Client: The target is a Prevotella protein containing an RNA polymerase alpha subunit C-terminal domain: MYKDNKEIVEEAKGIFITPRRARKAFIENQLTLIRMCKPYLEERPAFILTELISGENLSYVAETVGLPRERVMTIAATTALKLSKIDEIDKIHTKNELLREENKRLLDKIAELEDRLAVYEKNPEKPIDPLVLSKPLTDCGLTVRTVNALKSYGCNTVRDLINQDKDTLMLIPRFGRKCMDDLESLFKRLDIE

My starting design is a 93-residue minibinder: SEEEIIEAKLERGRQFIAEMEAFVDIEDVDDDIDDDDLEDFLLEALYSLQDVQRAYYRTKNKKLKKKLKKVIDKFLDVILDYADKLNAFMAKK

Structure prediction before any mutation:
Amino acid sequence: MYKDNKEIVEEAKGIFITPRRARKAFIENQLTLIRMCKPYLEERPAFILTELISGENLSYVAETVGLPRERVMTIAATTALKLSKIDEIDKIHTKNELLREENKRLLDKIAELEDRLAVYEKNPEKPIDPLVLSKPLTDCGLTVRTVNALKSYGCNTVRDLINQDKDTLMLIPRFGRKCMDDLESLFKRLDIE
Amino acid sequence: SEEEIIEAKLERGRQFIAEMEAFVDIEDVDDDIDDDDLEDFLLEALYSLQDVQRAYYRTKNKKLKKKLKKVIDKFLDVILDYADKLNAFMAKK
């Protein structure tokens, strides 16, 4: 089955004309063509197709753009065919977006489970006494400077402290090497590592 | 004259663009605004776009053609944003 250029353009016309309200159908058809043409088509091809499917005379459109009538009709038919292929590509793109969203959700879930497992693994061989974990840092023999720096960061108990990465702690203002030595001594006293 | 007609189309087009930009920039659209008035405005904006496009392809004056192209490009950018916001406004009612 083959279609000549006139049939292709008439078919496209049928796609964009609705019987409900002429005003609303016109608005929707123009906006649809603007959306479809902006990312994929040159302005002249979109203008030509829009004028012809809106019912403008072929000779008038040809005079307006300065092209022979046959050339105008070929451009319109080519443009209509390109628009039909965009619908197929959009379906593939939508499927890929859904897959990306599901992959992101699954990766977030994996990260959550890995975090929970890491907490569990820190305790499997040498579970730390819950009373030690609840102990305020003020009661651990740390210097006032060390305690104040950790409080400013939101670390108040031994539990808060063991969940922190050493490199992150060194970023705390006024938390330097002597404060880190203080913590390392504490960890040895508590037999944590 | 042709120049006067095209300059009038340019000015009308710029006015539509400015009003569409103002509507797009409003955070909370007044619920009292009539949907039909906003759609009537959009219809007239689309007719103005057609007028400037037809003038663009018909004119041989390079200076006017450049002005028309600039207005057309702005029109195409803003009219989709206006339509999207209008549709969102109507869906909330």

Where do they meet?

Consultant: All structures and outcomes here are computed, and none rests on a binding measurement. The site is mostly helical. Binder helix 2 runs from the target's basic R23 and K24, over hydrophobic F26, I27 and F47, toward acidic E51 and E56. Helix 3 covers target L31 and I34, beside R35, K38 and E43. Each variant is compared with the reference, the best design so far.

Client: What does D73N do in helix 3?

Consultant: The modelled interaction is essentially unchanged. Binder D73 sits near the like charge of target E43, while N73 makes no steady contact. Removing that apparent repulsion gains nothing evident, so D73 stays.

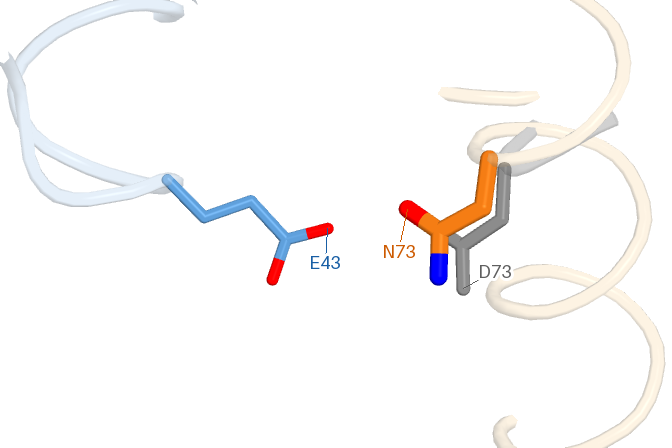
D73N near target E43, with the old side chain gray, the new one orange and target residues blue. Throughout, dashed lines are the polar contacts of just the one model drawn; the description keeps to bonds found in a majority of the models.

Client: And Q50R with Y57F, in helix 2?

Consultant: The pair is computed to be favorable and becomes the reference. Q50 only grazes the target, whereas R50 forms a salt bridge with target E51. F57 keeps the tyrosine's packing against target R44, F47, T64 and V65 and adds E43. Either substitution could be responsible.

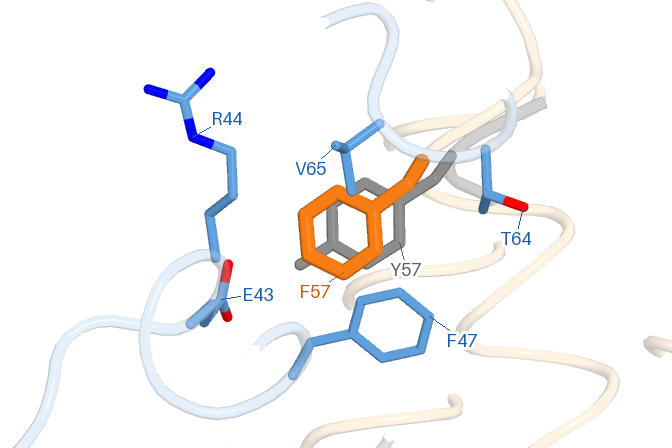
Y57F among target E43, R44, F47, T64 and V65.

Client: What about F57K?

Consultant: The modelled interaction gets much weaker. No reliable binding arrangement emerges, which suggests that a flexible, charged lysine cannot replace the ring's broad packing around target F47 and V65.

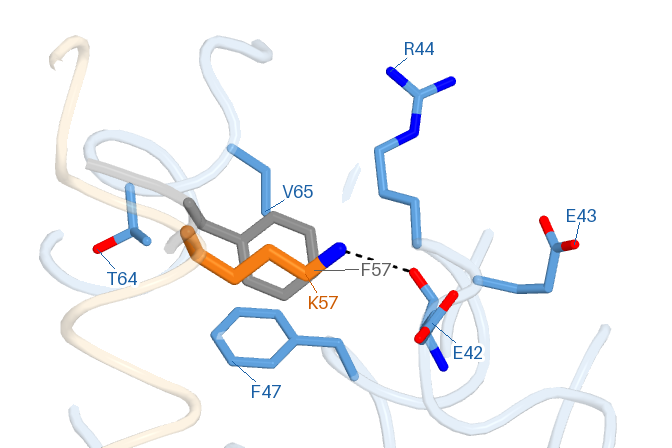
F57K with target E43, R44, F47 and V65.

Client: How do R54N and L80F fare?

Consultant: They are computed to be strongly unfavorable. Binder R54 lies against target F47 and Y60 and pairs with E51 and E56, but N54 retains only F47. F80 adds target L31 to the leucine's I34 and R35 contacts, while binder L76 loses I34. Lost charge pairing or crowding in helix 3 could contribute.

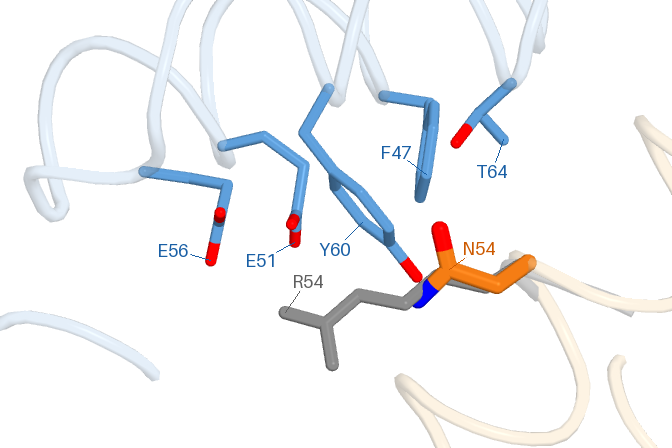
R54N near target F47, E51, E56 and Y60.

Client: Suppose R54H comes with Y56G.

Consultant: The modelled interaction weakens. H54 still touches target F47 and Y60, but trades two salt bridges for a hydrogen bond to E51. G56 gives up the tyrosine's hydrogen bond to target E43, and binder K69 stops packing there too. Glycine may also destabilize the helix.

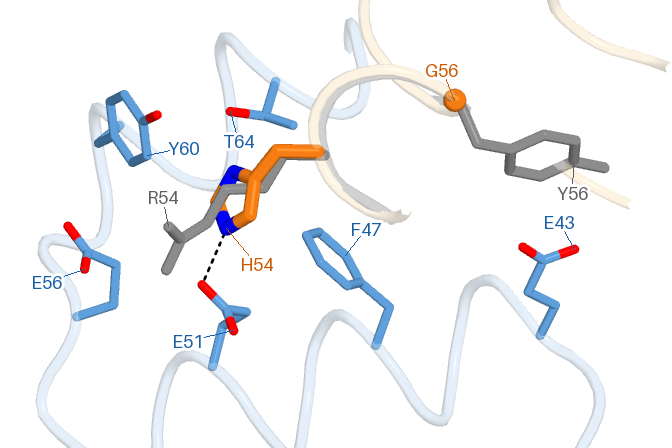
R54H and Y56G with target E43, F47, E51 and Y60.

Client: What about E39Y and L46M, earlier in helix 2?

Consultant: Together they are computed to be unfavorable. Y39 packs against target K24 and I27, sacrificing the glutamate's salt bridges to R23 and K24. M46 adds target L31 to I27 and Q30. The extra packing may not repay the lost charge pairing.

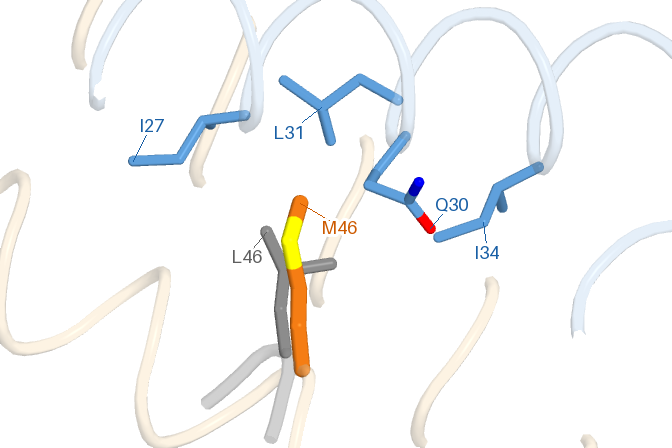
L46M beside target I27, Q30 and L31.

Client: And Y47W with D84L?

Consultant: This variant has a weaker modelled interaction. W47 rests on target F26 just as the tyrosine does, while L84 loses the salt bridge to target R35 and finds no steady partner. That loss is a plausible cause, though not isolated.

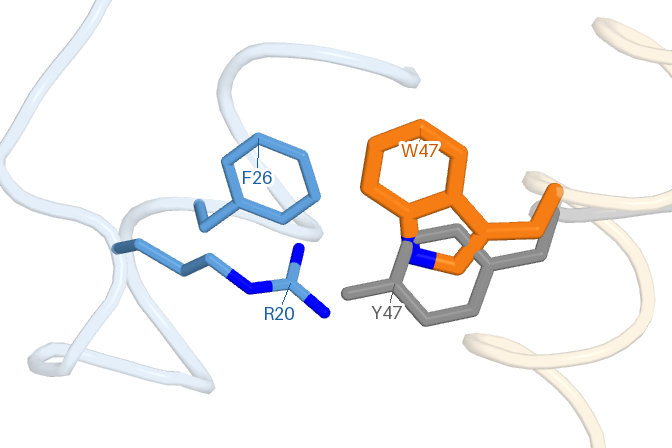
Y47W near target R20 and F26.

Client: What does L46Y do alone?

Consultant: It is computed to be highly unfavorable. Y46 hydrogen-bonds to target Q30 and S54 and reaches I34, but leaves I27. Binder Y47 also loses target F26, and F57 loses T64. The larger ring probably shifts the helix out of place.

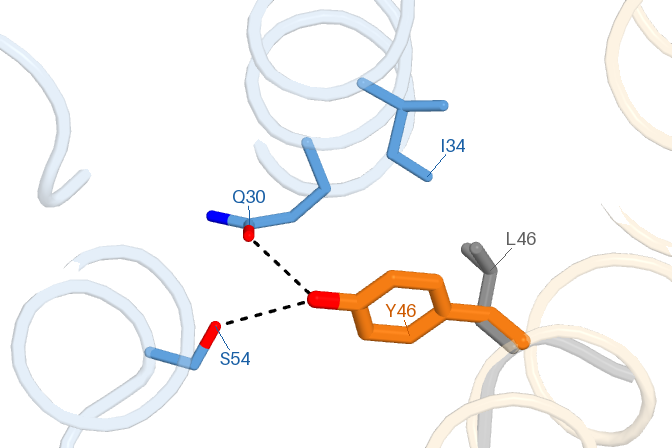
L46Y with target Q30, I34 and S54, the old binder laid onto the new pose.

Client: How about R54L with F57D?

Consultant: The modelled interaction becomes far weaker. No dependable pose remains to inspect. The pair removes the arginine that bridges target E51 and E56, and replaces a well-packed ring with a small acid, probably a poor match for the surface around target F47.

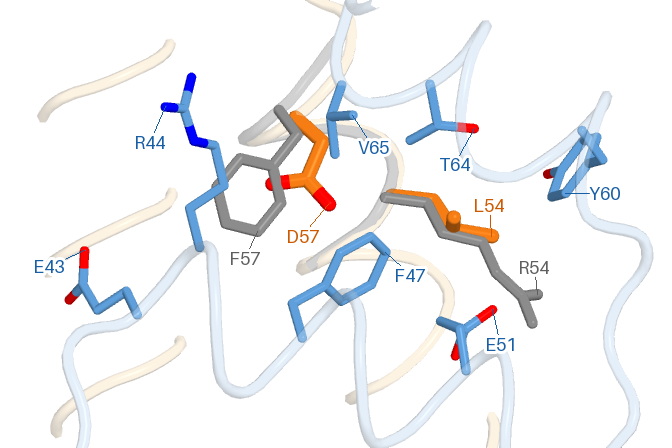
F57D and R54L near target R44, F47 and E51, the variant laid onto the earlier design's pose.

Client: And L80I?

Consultant: It is computed to be about neutral. Both side chains pack against target I34 and R35, so the different branching seems tolerated. The reference keeps L80.

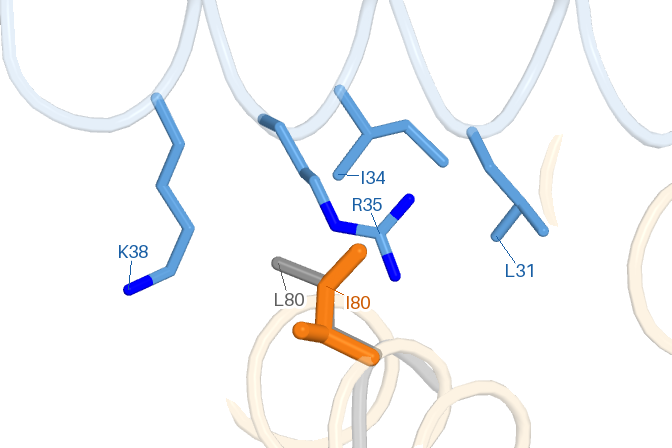
L80I beside target I34 and R35.

Client: What happens with L43T and F57Y?

Consultant: The modelled interaction weakens sharply. T43 keeps target R23 and F26 but loses I27. Y57 gains a hydrogen bond to the target's R44 backbone, while both it and binder K69 lose packing on E43. Shortening the leucine may cost hydrophobic coverage, but the restored tyrosine could share the blame.

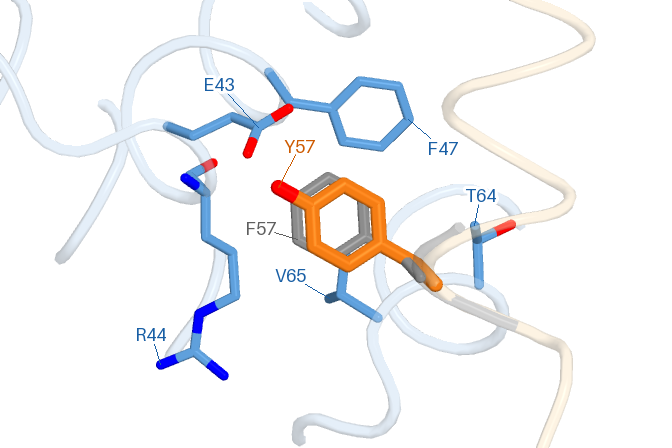
F57Y among target E43, R44, F47 and V65.

Client: What about L46I with R54Y?

Consultant: The computed effect is roughly nil, so the reference stands. I46 preserves the contacts with target I27 and Q30. Y54 loses the salt bridges but lies against target F47, E51, Y60 and T64, hydrogen-bonding to E51. Packing may be able to stand in for charge here.

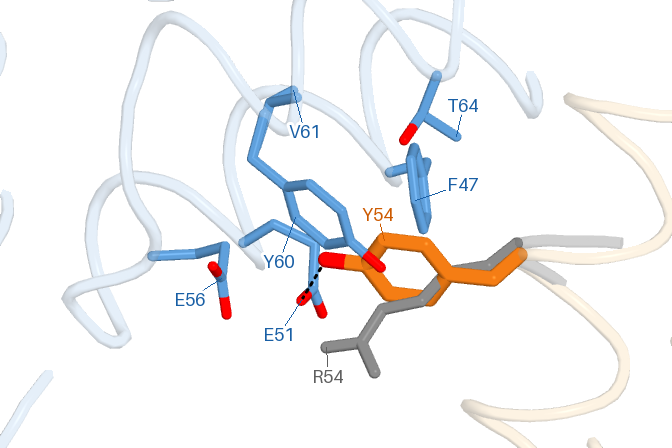
R54Y with target F47, E51, Y60 and T64.

Client: And I79W with L80Q, in helix 3?

Consultant: That combination is computed to be very unfavorable. It yields no trustworthy pose. I79 only brushes target L31 and I34, yet tryptophan might not fit there, and glutamine puts a polar group where L80 covers I34.

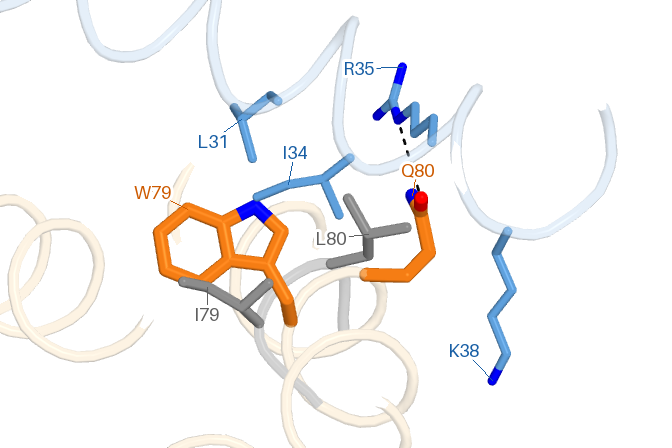
L80Q and I79W near target L31, I34 and R35.

Client: How does L76K compare?

Consultant: The modelled interaction gets stronger, and this becomes the reference. L76 packs against target I34 and K38. Lysine's carbon chain keeps I34 while its charged tip pairs with target E43, which likely explains the gain. Binder Q53 and R58 also gain hydrogen bonds to target E43 and Y60 respectively, though K69 loses its packing on E43.

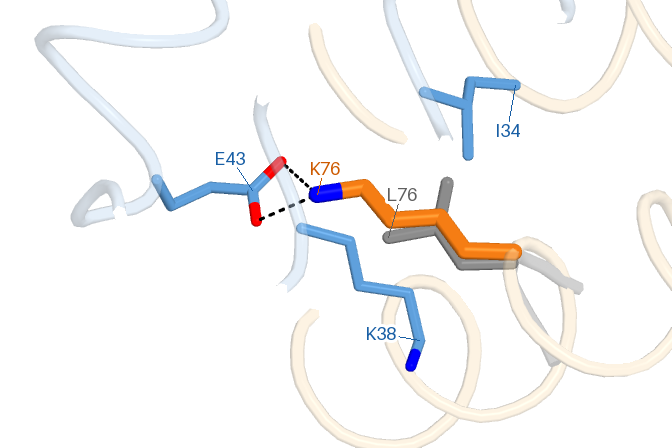
L76K among target I34, K38 and E43.

Client: What about L46M with D84G?

Consultant: These are computed to be unfavorable. M46 keeps target Q30 but exchanges I27 for L31, and G84 loses the salt bridge to target R35. Each echoes an earlier setback, but neither is tested alone.

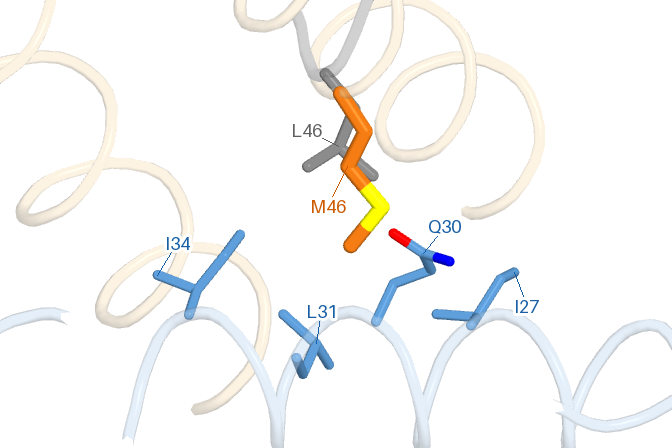
L46M near target I27, Q30 and L31.

Client: And R54I with A83Q?

Consultant: The pair strengthens the modelled interaction and is carried forward. I54 keeps target F47 and T64, giving up Y60 and the E51 salt bridge. Q83 retains the alanine's contact with target L31 and adds a hydrogen bond to R35. Binder R50 now also pairs with target E56, perhaps making R54's charge dispensable. Other contacts shift, including binder Y47 leaving target F26, so the credit cannot be assigned.

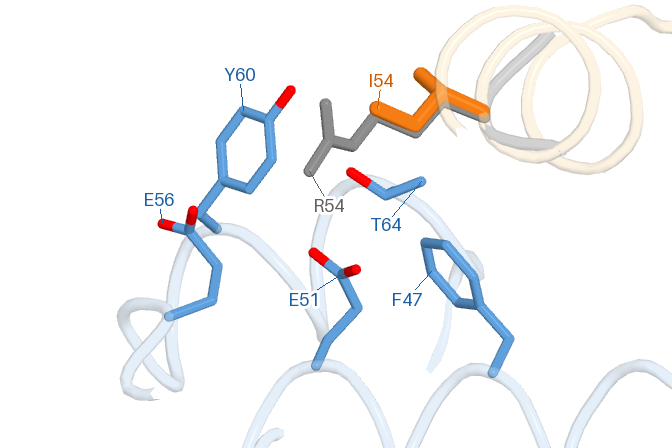
R54I beside target F47, E51, Y60 and T64.

Client: What do I54Q and K76W do?

Consultant: The modelled interaction gets much weaker. Q54 keeps target F47 and T64 and adds a hydrogen bond to Y60. W76 packs against target C37, K38 and E43, but loses I34 and the salt bridge. Binder K69 regains a salt bridge to E43, apparently without making up for these changes.

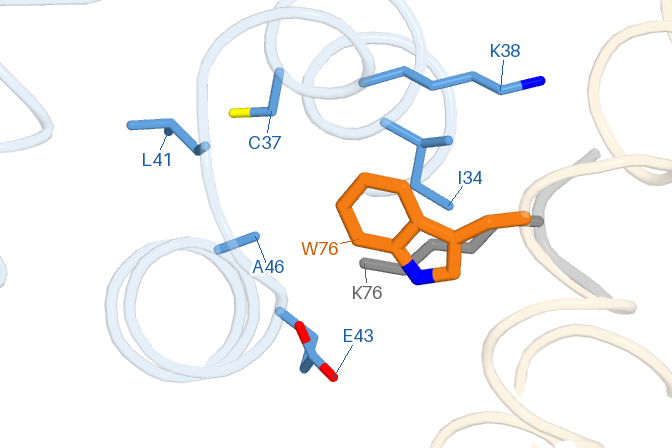
K76W among target I34, C37, K38 and E43.

Client: And R50L?

Consultant: It is computed to be severely unfavorable. Leucine cannot replace the salt bridges to target E51 and E56, and no convincing pose is found. As a lone substitution, it suggests this reference depends heavily on R50.

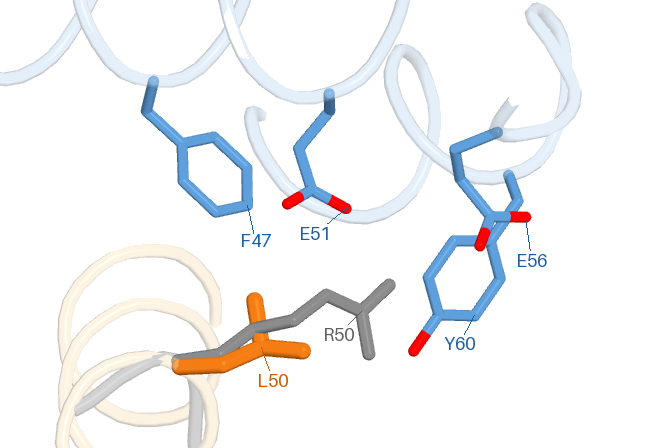
R50L near target E51 and E56, the variant laid onto the earlier design's pose.

Client: Which design comes out best overall?

Consultant: The one carrying Q50R, R54I, Y57F, L76K and A83Q. Its modelled interaction is much stronger than the starting design's, and its interface is confidently predicted.

Its sequence is: SEEEIIEAKLERGRQFIAEMEAFVDIEDVDDDIDDDDLEDFLLEALYSLRDVQIAYFRTKNKKLKKKLKKVIDKFKDVILDYQDKLNAFMAKK

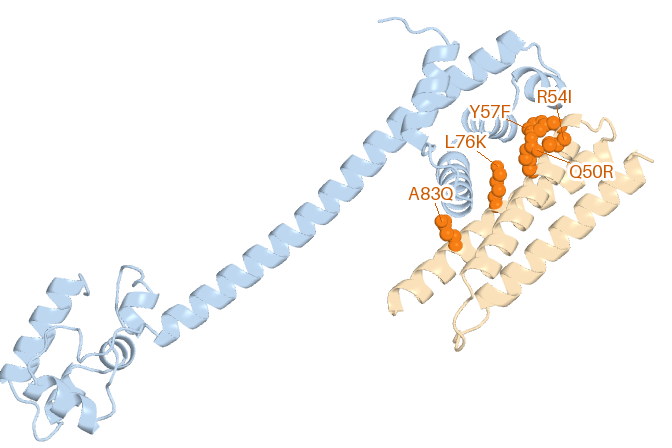
The final complex, with the target pale blue, the binder pale orange and side chains that differ from the start as orange spheres.

Client: So what does this target want from a binder?

Consultant: The predictions favor hydrophobic packing flanked by complementary charges. Single substitutions give the clearest support: arginine at binder position 50 for target E51 and E56, phenylalanine at 57 around F47 and V65, and lysine at 76 spanning I34 and E43. Leucine suits 46, against target I27, and leucine or isoleucine suits 80, against I34.

Paired substitutions more tentatively favor leucine at 43, isoleucine at 54 with glutamine at 83, and acids at 39 and 84 facing the target's basic residues. Avoid tyrosine at 46, lysine at 57 and leucine at 50, and be wary of polar replacements at 54 or 80 and tryptophan at 76 or 79. New hydrogen bonds do not guarantee stronger predicted binding, especially when existing packing is lost.